Reshaping an antibody Fv against a HicB-like antitoxin

The target, a HicB-like antitoxin domain-containing protein from the Patescibacteria group: MKKKHITAFVQTQYGRYECLLESDEKKGFIVTASGLPGVTTWGKNIAHAKKMAKEAIELCIECRVETSLHGFKTKSKTPTKELLTI

The starting antibody, heavy and light variable domains: VH: EVQLQQSGAELVRAGSSVKMSCKASGYTFTDYVMNWVKQRPGQGLEWIGYIIPNSGFTKYNEKFKGKTTLTVDKSSSTAYMQLRSLTSEDSAVYFCARFSLKNPPFSFLYWGQGTTLTVSS VL: DIQMTQTTSSLSASLGDRVTISCRASQDIYDILNWYQQKPDGTVKLLIYYDDRLQSGVPSRFSGSGSGTDYSLTISNLEQEDIATYFCQQHDNRRYTFGGGTKLEIK

In silico complex, binder last:
């Protein structure tokens, strides 16, 4: 069995993210996004894996928007309505 | 046991608005994305949009922008869908469905029982 | 949007038969395809995810296959409980689309 890992960049609507692609038992790739804990997915080949990673990263970012708003509420006039419409 | 309990059937007049609910239990409501799906009689399924309860972030199928507003109440673990300016084309069964990112990935594992909406003239 | 087409809207088969339900995407969907079963009472259940992976608790007589734009669901050894409508569904850019459904009836 060949162990192989590749570092790749995945372009998303929220920026470019570094991802690690590691071969798995089925000759596909397990994909993790550097700096985004919990973002793990799988793809049949490199192109598929990058597409899956893009989708998972974008959803993960959308889940974290409220955390950014919460961090601003004590000191800034954060326009909550504008952020909730992302 | 994960359950999505939807509000009861609605009969409403054309031109009015309706708000239906989807109450979640058996899991942490803010950890999962909630989707809404429309099914007209004898037709297939049509995705309406999703809301992320934790952040309030929404994404809509372009076809439903302006028609639909998705909201949540985190304290009651309930998702809501409001439809406005109702017409006969809005008569359908509406489902809420919980998106699963993992186990299984990118799928709707849990569905509500559906809410039937009938729009009358 | 990616259009999902199930050209067969209704199909009849006998108990014990092997049945194949087809689904075609308007472009490559990278095997990101799910199959759902909707029983006559309206309840919806995930059968197959990621093209060919069987969801837990689903009988092994269900299987999925395909690649690119062409996908199919196969039911072997058809049973009475398999009376339902079957939908394929794709995921692309978090914009989900479903096929029109194939209603399966048992003779």

The site centers on a target helix, where Met52, Ala56 and Leu59 lie among the acidic Glu55, Glu58 and Glu62. Nearby are His48, Lys51, a strand bearing Trp42 and a loop bearing Lys44. Numbering is sequential along each chain, and residues labelled heavy or light belong to the antibody.

Nothing here is measured in a lab: both the structures and the effects come from computer prediction. Each design is built on the current lead, the best so far, and compared with it.

Q: What do heavy p.Gly56Leu in CDR-H2 and light p.Asp92Arg in CDR-L3 do to the starting antibody?

A: Computed binding goes down sharply. Light Asp92 forms a salt bridge with target Lys51, though it also sits near Glu55. Arginine might suit the glutamate but would repel the lysine. Heavy Gly56 has no steady contact, so leucine may act through loop shape. The design has no reliable pose to test either idea.

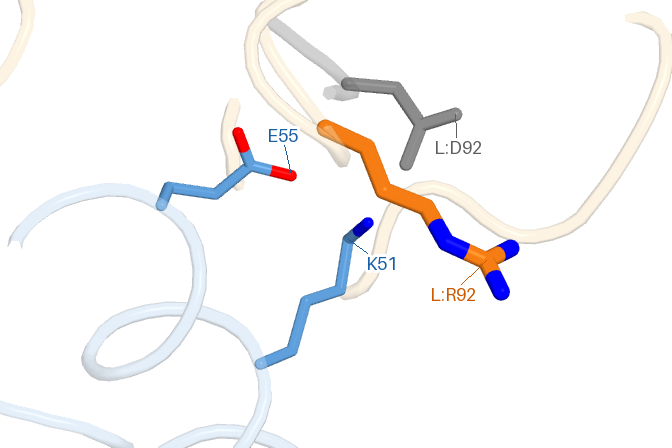
Light p.Asp92Arg overlaid on the earlier pose near target Lys51 and Glu55, with the old side chain gray, the new orange and target residues blue. Each close-up shows one of several predicted models, with close polar atoms joined by dashes; the text follows the consensus of the predictions, so the two can differ.

Q: How does heavy p.Phe99Ile in CDR-H3 fare with light p.Asp92Trp?

A: The pair is predicted to be very damaging, and its placement is uncertain. Heavy Phe99 rests on target Leu59, which the shorter isoleucine may not reach. Tryptophan puts a bulky neutral ring where light Asp92 pairs with Lys51. Either swap could be responsible.

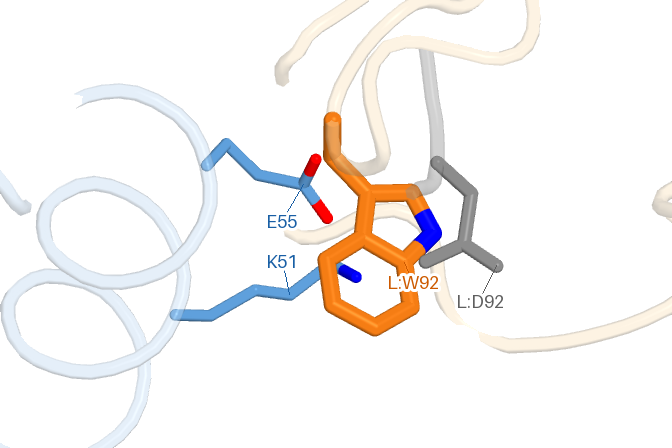
Light p.Asp92Trp overlaid on the earlier pose, beside target Lys51 and Glu55.

Q: What follows from heavy p.Phe106Lys in CDR-H3 and light p.Arg53Ser in CDR-L2?

A: They are expected to hurt badly, leaving no dependable pose. Heavy Phe106 lies against target Met52 and Glu55, whereas light Arg53 only grazes Trp42. Lysine could pair with Glu55, but trading a hydrophobic ring for a charge beside methionine is the likelier cost.

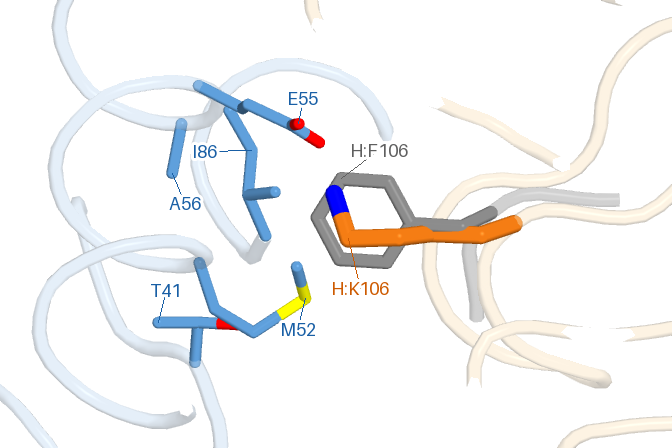
Heavy p.Phe106Lys with target Thr41, Met52, Glu55 and Ala56.

Q: What about light p.Tyr50Lys in CDR-L2 with light p.Arg94Glu in CDR-L3?

A: This design is computed to be strongly unfavorable and finds no clear position on the target. Light Tyr50 nestles against target Trp42, His48 and Met52, hydrogen bonding to His48 and the Trp42 backbone. Light Arg94 makes salt bridges with Glu55, Glu58 and Glu62. Lysine lacks the ring, and glutamate would face three like charges, so both swaps are suspect.

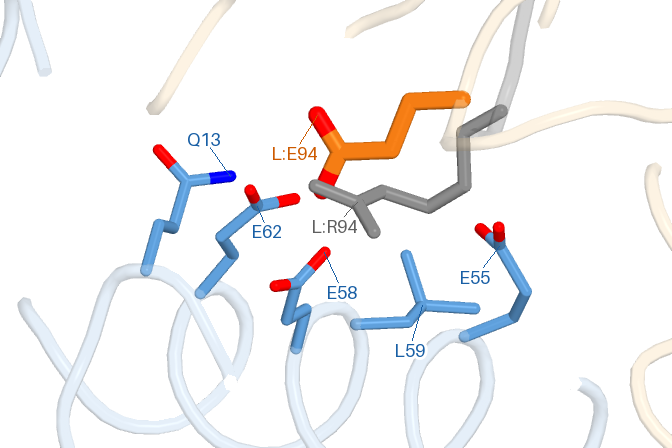
Light p.Arg94Glu overlaid on the earlier pose, near target Glu55, Glu58, Leu59 and Glu62.

Q: How do heavy p.Phe57Tyr in CDR-H2 and light p.Tyr50Val compare with the current lead?

A: They are predicted to weaken binding greatly, with no trustworthy pose. Heavy Phe57, which touches target Glu62, gains only a hydroxyl. Valine at light 50 gives up both the ring and its hydrogen bonding group, making it the more plausible cause.

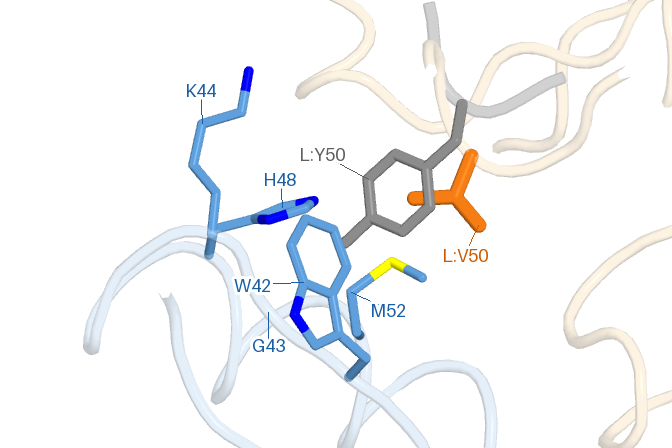
Light p.Tyr50Val with target Trp42, Lys44, His48 and Met52.

Q: What is the effect of heavy p.Ile52Leu in CDR-H2 plus light p.Arg94Gln?

A: Computed binding falls steeply, and the docking becomes uncertain. Heavy Ile52 contacts target Glu62 and Cys63, and leucine keeps its size while moving the branch. Glutamine can hydrogen bond but cannot make salt bridges. Together with the glutamate result, this suggests that light 94 needs positive charge.

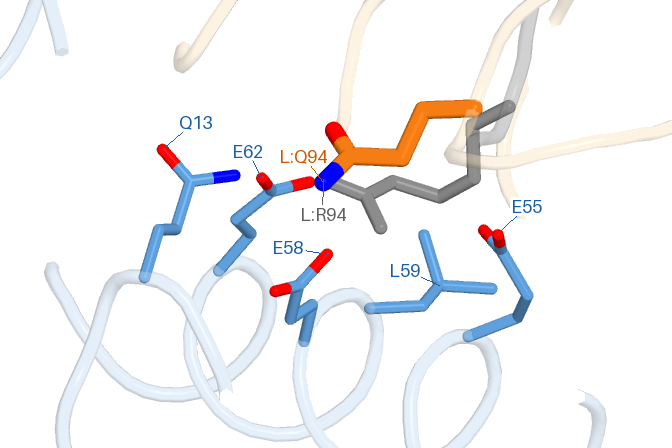
Light p.Arg94Gln overlaid on the earlier pose, near target Glu55, Glu58, Leu59 and Glu62.

Q: What happens with heavy p.Ser55Tyr and heavy p.Gly56Ala, neighbors in CDR-H2?

A: A large drop in binding is predicted. Heavy Ser55 hydrogen bonds to the target Glu62 backbone and touches Cys63, a close approach that tyrosine may crowd. Both designs replacing heavy Gly56 lack a convincing pose, so the loop may depend on glycine's backbone freedom, although neither isolates it.

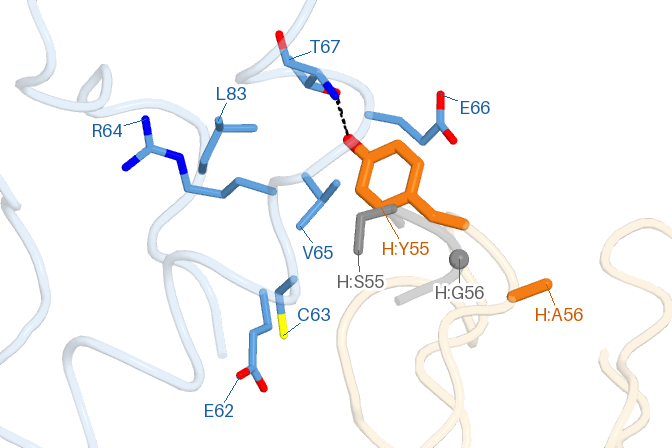
Heavy p.Ser55Tyr and p.Gly56Ala beside target Glu62 through Thr67.

Q: Where do heavy p.Phe57Ile and light p.Asn93Gly, in CDR-L3, take the design?

A: They are expected to help, and both carry forward into a new lead. Heavy Ile57 keeps the contact with target Glu62. Light Asn93 loses its hydrogen bonds to Lys54 and Glu55, and the glycine merely brushes Met52 and Leu59.

The pose shifts. Heavy Leu101 moves from target Ala56 to Leu59 and Cys60, and heavy Lys102 settles against Gly38. Heavy Tyr50 loses its hydrogen bond to Glu62, and light Tyr30 leaves Lys51. Smaller side chains may permit a better overall fit, but the credit cannot be divided.

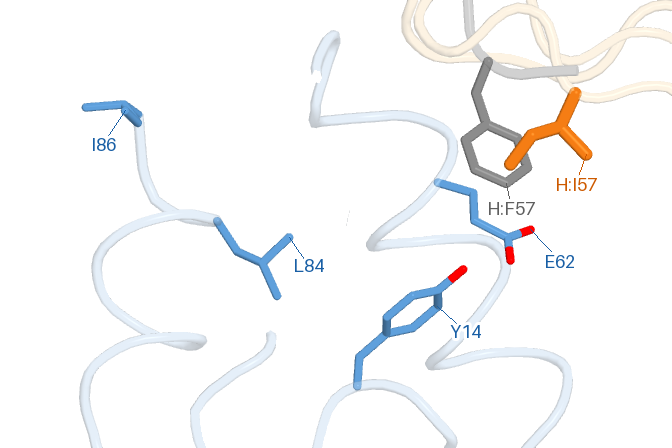
Heavy p.Phe57Ile with target Tyr14, Glu62, Leu84 and Ile86.

Q: How does this lead respond to heavy p.Pro104Phe in CDR-H3 and light p.Tyr30Asp in CDR-L1?

A: The combination is computed to be highly unfavorable, and no firm pose emerges. Light Tyr30 leans on target Lys44 and His48, so aspartate exchanges ring packing for a charge that could suit lysine. Heavy Pro104 has no steady contact but may brace its loop. This design cannot separate the two.

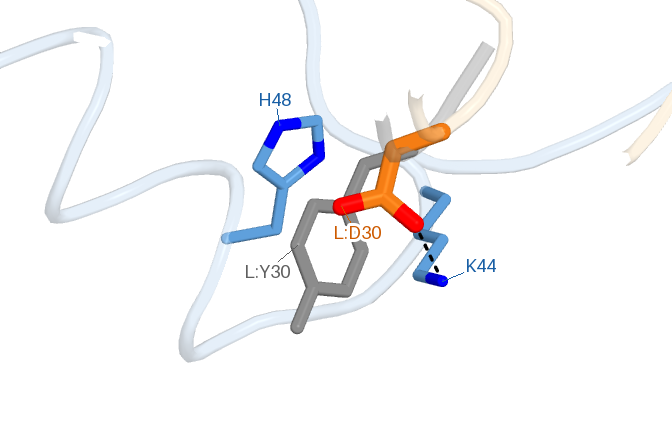
Light p.Tyr30Asp with target Lys44 and His48.

Q: What comes of heavy p.Asn103Glu in CDR-H3 with light p.Asp31Ala in CDR-L1?

A: Computed binding goes down. Light Asp31 touches target Trp42 and forms salt bridges with Lys27 and Lys44, while alanine only touches Lys27. Neither residue at heavy 103 makes steady contact. Elsewhere, heavy Ser55 loses its hydrogen bond to Glu62, heavy Phe106 slips from Glu55 and Leu59 toward Thr41, and heavy Lys102 nears the like-charged Arg64. The cost may lie in this wider rearrangement.

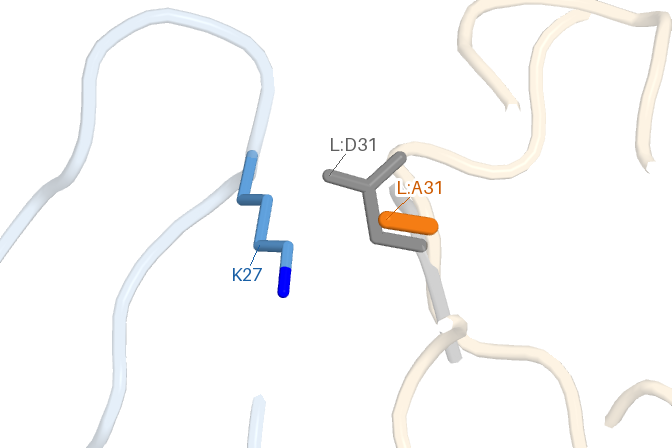
Light p.Asp31Ala near target Lys27, with the old binder overlaid on the new pose.

Q: And heavy p.Asn103Glu combined with heavy p.Pro104Phe?

A: These swaps are expected to hurt severely. Neither original residue steadily touches the target, so contacts do not explain it. Both designs carrying heavy Phe104 lack a credible pose, whereas Glu103 retains one with another partner. That points toward the proline as a support for CDR-H3.

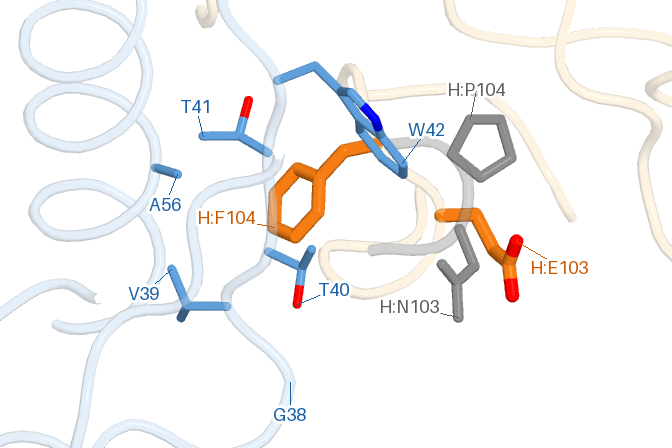
Heavy p.Asn103Glu and p.Pro104Phe near target Gly38 through Trp42 and Ala56.

Q: What do heavy p.Pro105Ser in CDR-H3 and light p.Asp31Asn produce?

A: They are predicted to weaken binding. Heavy Pro105 rests on target Thr41, while serine hydrogen bonds to the Thr40 backbone instead. Light Asn31 touches Lys27 but loses both salt bridges. Heavy Val33 gains Cys63, yet heavy Ser55 loses its hydrogen bond to Glu62, heavy Ile57 leaves Glu62 and heavy Phe106 leaves Met52. The gains apparently fail to offset a looser hold on the helix.

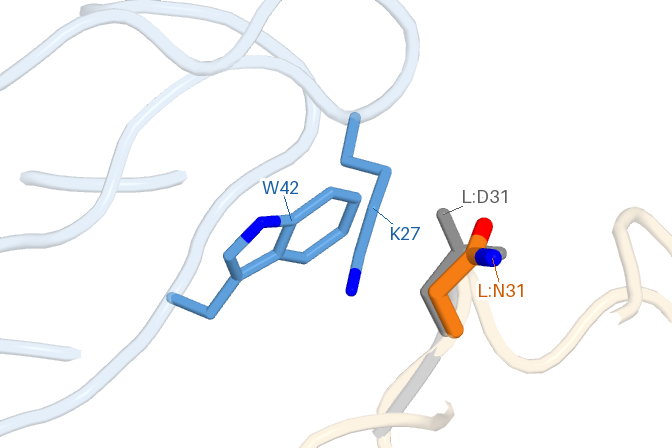
Light p.Asp31Asn near target Lys27 and Trp42, with the old binder overlaid on the new pose.

Q: How do heavy p.Ile52Trp and heavy p.Pro105Tyr perform?

A: Together they are predicted to be severely damaging, with the pose unresolved. Large rings replace compact residues at two contacts: heavy Ile52 against target Glu62 and Cys63, and heavy Pro105 against Thr41. The earlier leucine and serine designs also fall short, so native shape may matter more than size alone.

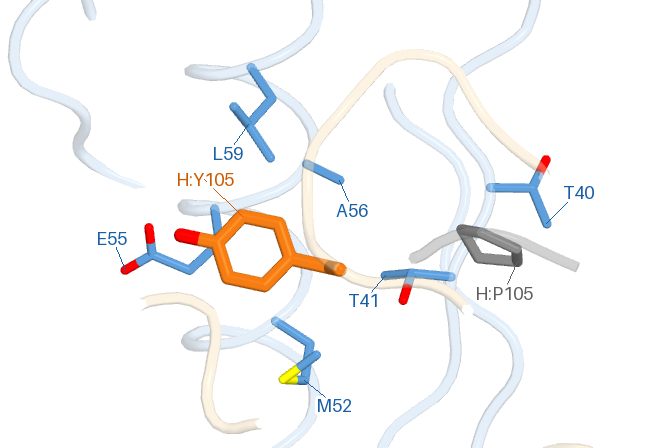
Heavy p.Pro105Tyr overlaid on the earlier pose, near target Thr40, Thr41, Met52 and Glu55.

Q: What results from pairing light p.Tyr30Asp with light p.Asp31Ala?

A: The pair is predicted to strengthen binding greatly, and this design becomes the current lead. Light Asp30 keeps contact with target His48 and adds a salt bridge to Lys51. Light Ala31 gives up the bridges to Lys27 and Lys44 but hydrogen bonds to Lys44 through its own backbone. Light Ile32 gains Met52, light Tyr50 gains Thr41, and heavy Asn54 bonds to the Val65 backbone.

Each swap appears earlier in a losing design, with a different partner. Moving the negative charge one position may work only as a pair, or those partners may have masked a benefit.

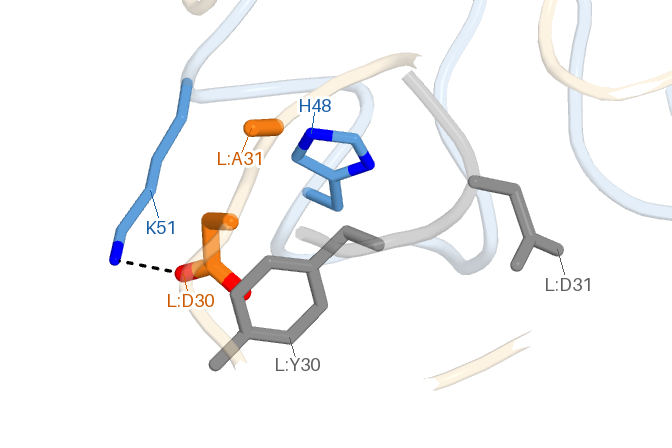
Light p.Tyr30Asp and p.Asp31Ala near target His48 and Lys51, with the old binder overlaid on the new pose.

Q: What do light p.Asp30Asn and light p.Tyr50Asp do to this lead?

A: Computed binding drops heavily, and no stable placement is found. Asparagine removes the charge that pairs with target Lys51, while aspartate removes the ring lying on Thr41 and Trp42. Basic, hydrophobic and acidic replacements of light Tyr50 all accompany large losses, suggesting that the ring matters, though each comes with a second swap.

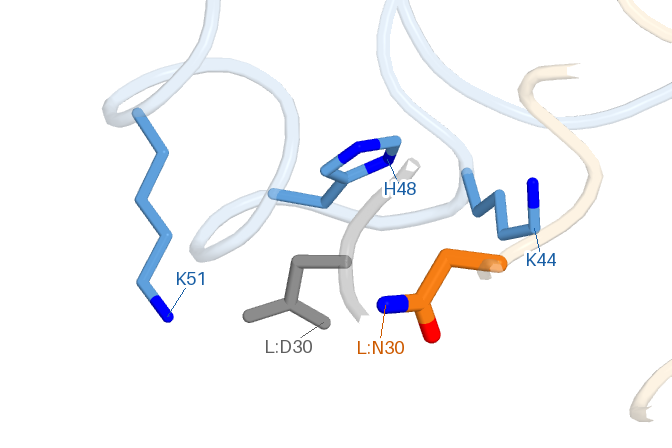
Light p.Asp30Asn overlaid on the earlier pose, near target Lys44, His48 and Lys51.

The best design carries heavy p.Phe57Ile and light p.Tyr30Asp, p.Asp31Ala and p.Asn93Gly. It is computed to be far more favorable than the start, with moderate confidence in its interface.

Its sequences: VH: EVQLQQSGAELVRAGSSVKMSCKASGYTFTDYVMNWVKQRPGQGLEWIGYIIPNSGITKYNEKFKGKTTLTVDKSSSTAYMQLRSLTSEDSAVYFCARFSLKNPPFSFLYWGQGTTLTVSS VL: DIQMTQTTSSLSASLGDRVTISCRASQDIDAILNWYQQKPDGTVKLLIYYDDRLQSGVPSRFSGSGSGTDYSLTISNLEQEDIATYFCQQHDGRRYTFGGGTKLEIK

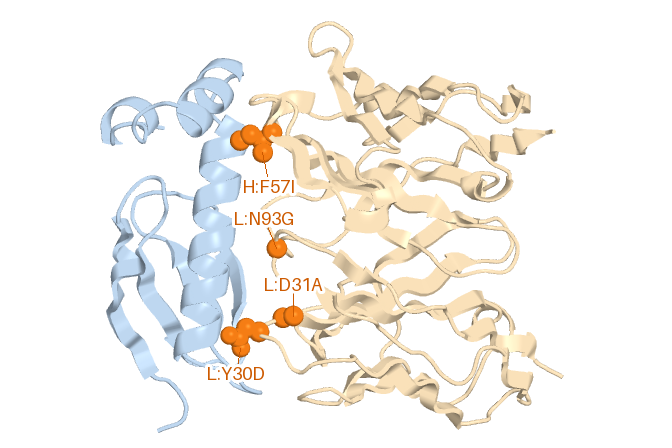
The final complex, with the target pale blue, the binder pale orange and side chains differing from the start as orange spheres.

The predictions favor hydrophobic side chains at heavy Phe99, Leu101 and Phe106, covering target Met52, Ala56, Leu59 and Cys60, and an aromatic ring at light Tyr50 against Trp42. They favor complementary charges around that core: light Arg94 for the three glutamates, light Asp30 for Lys51, and light Asp51 for Lys27 and Lys44. In CDR-H2, heavy Ile52 and Ile57 pack against Glu62, while the small polar Asn54 and Ser55 bond to target backbone.

Small residues suit light 31 and 93 in this combination. The predictions discourage removing the charge of light Arg94 or Asp92, losing the central rings, adding bulk to CDR-H2, or replacing heavy Gly56, Pro104 and Pro105, which probably shape their loops. Because every design changes two residues, these preferences remain inferences.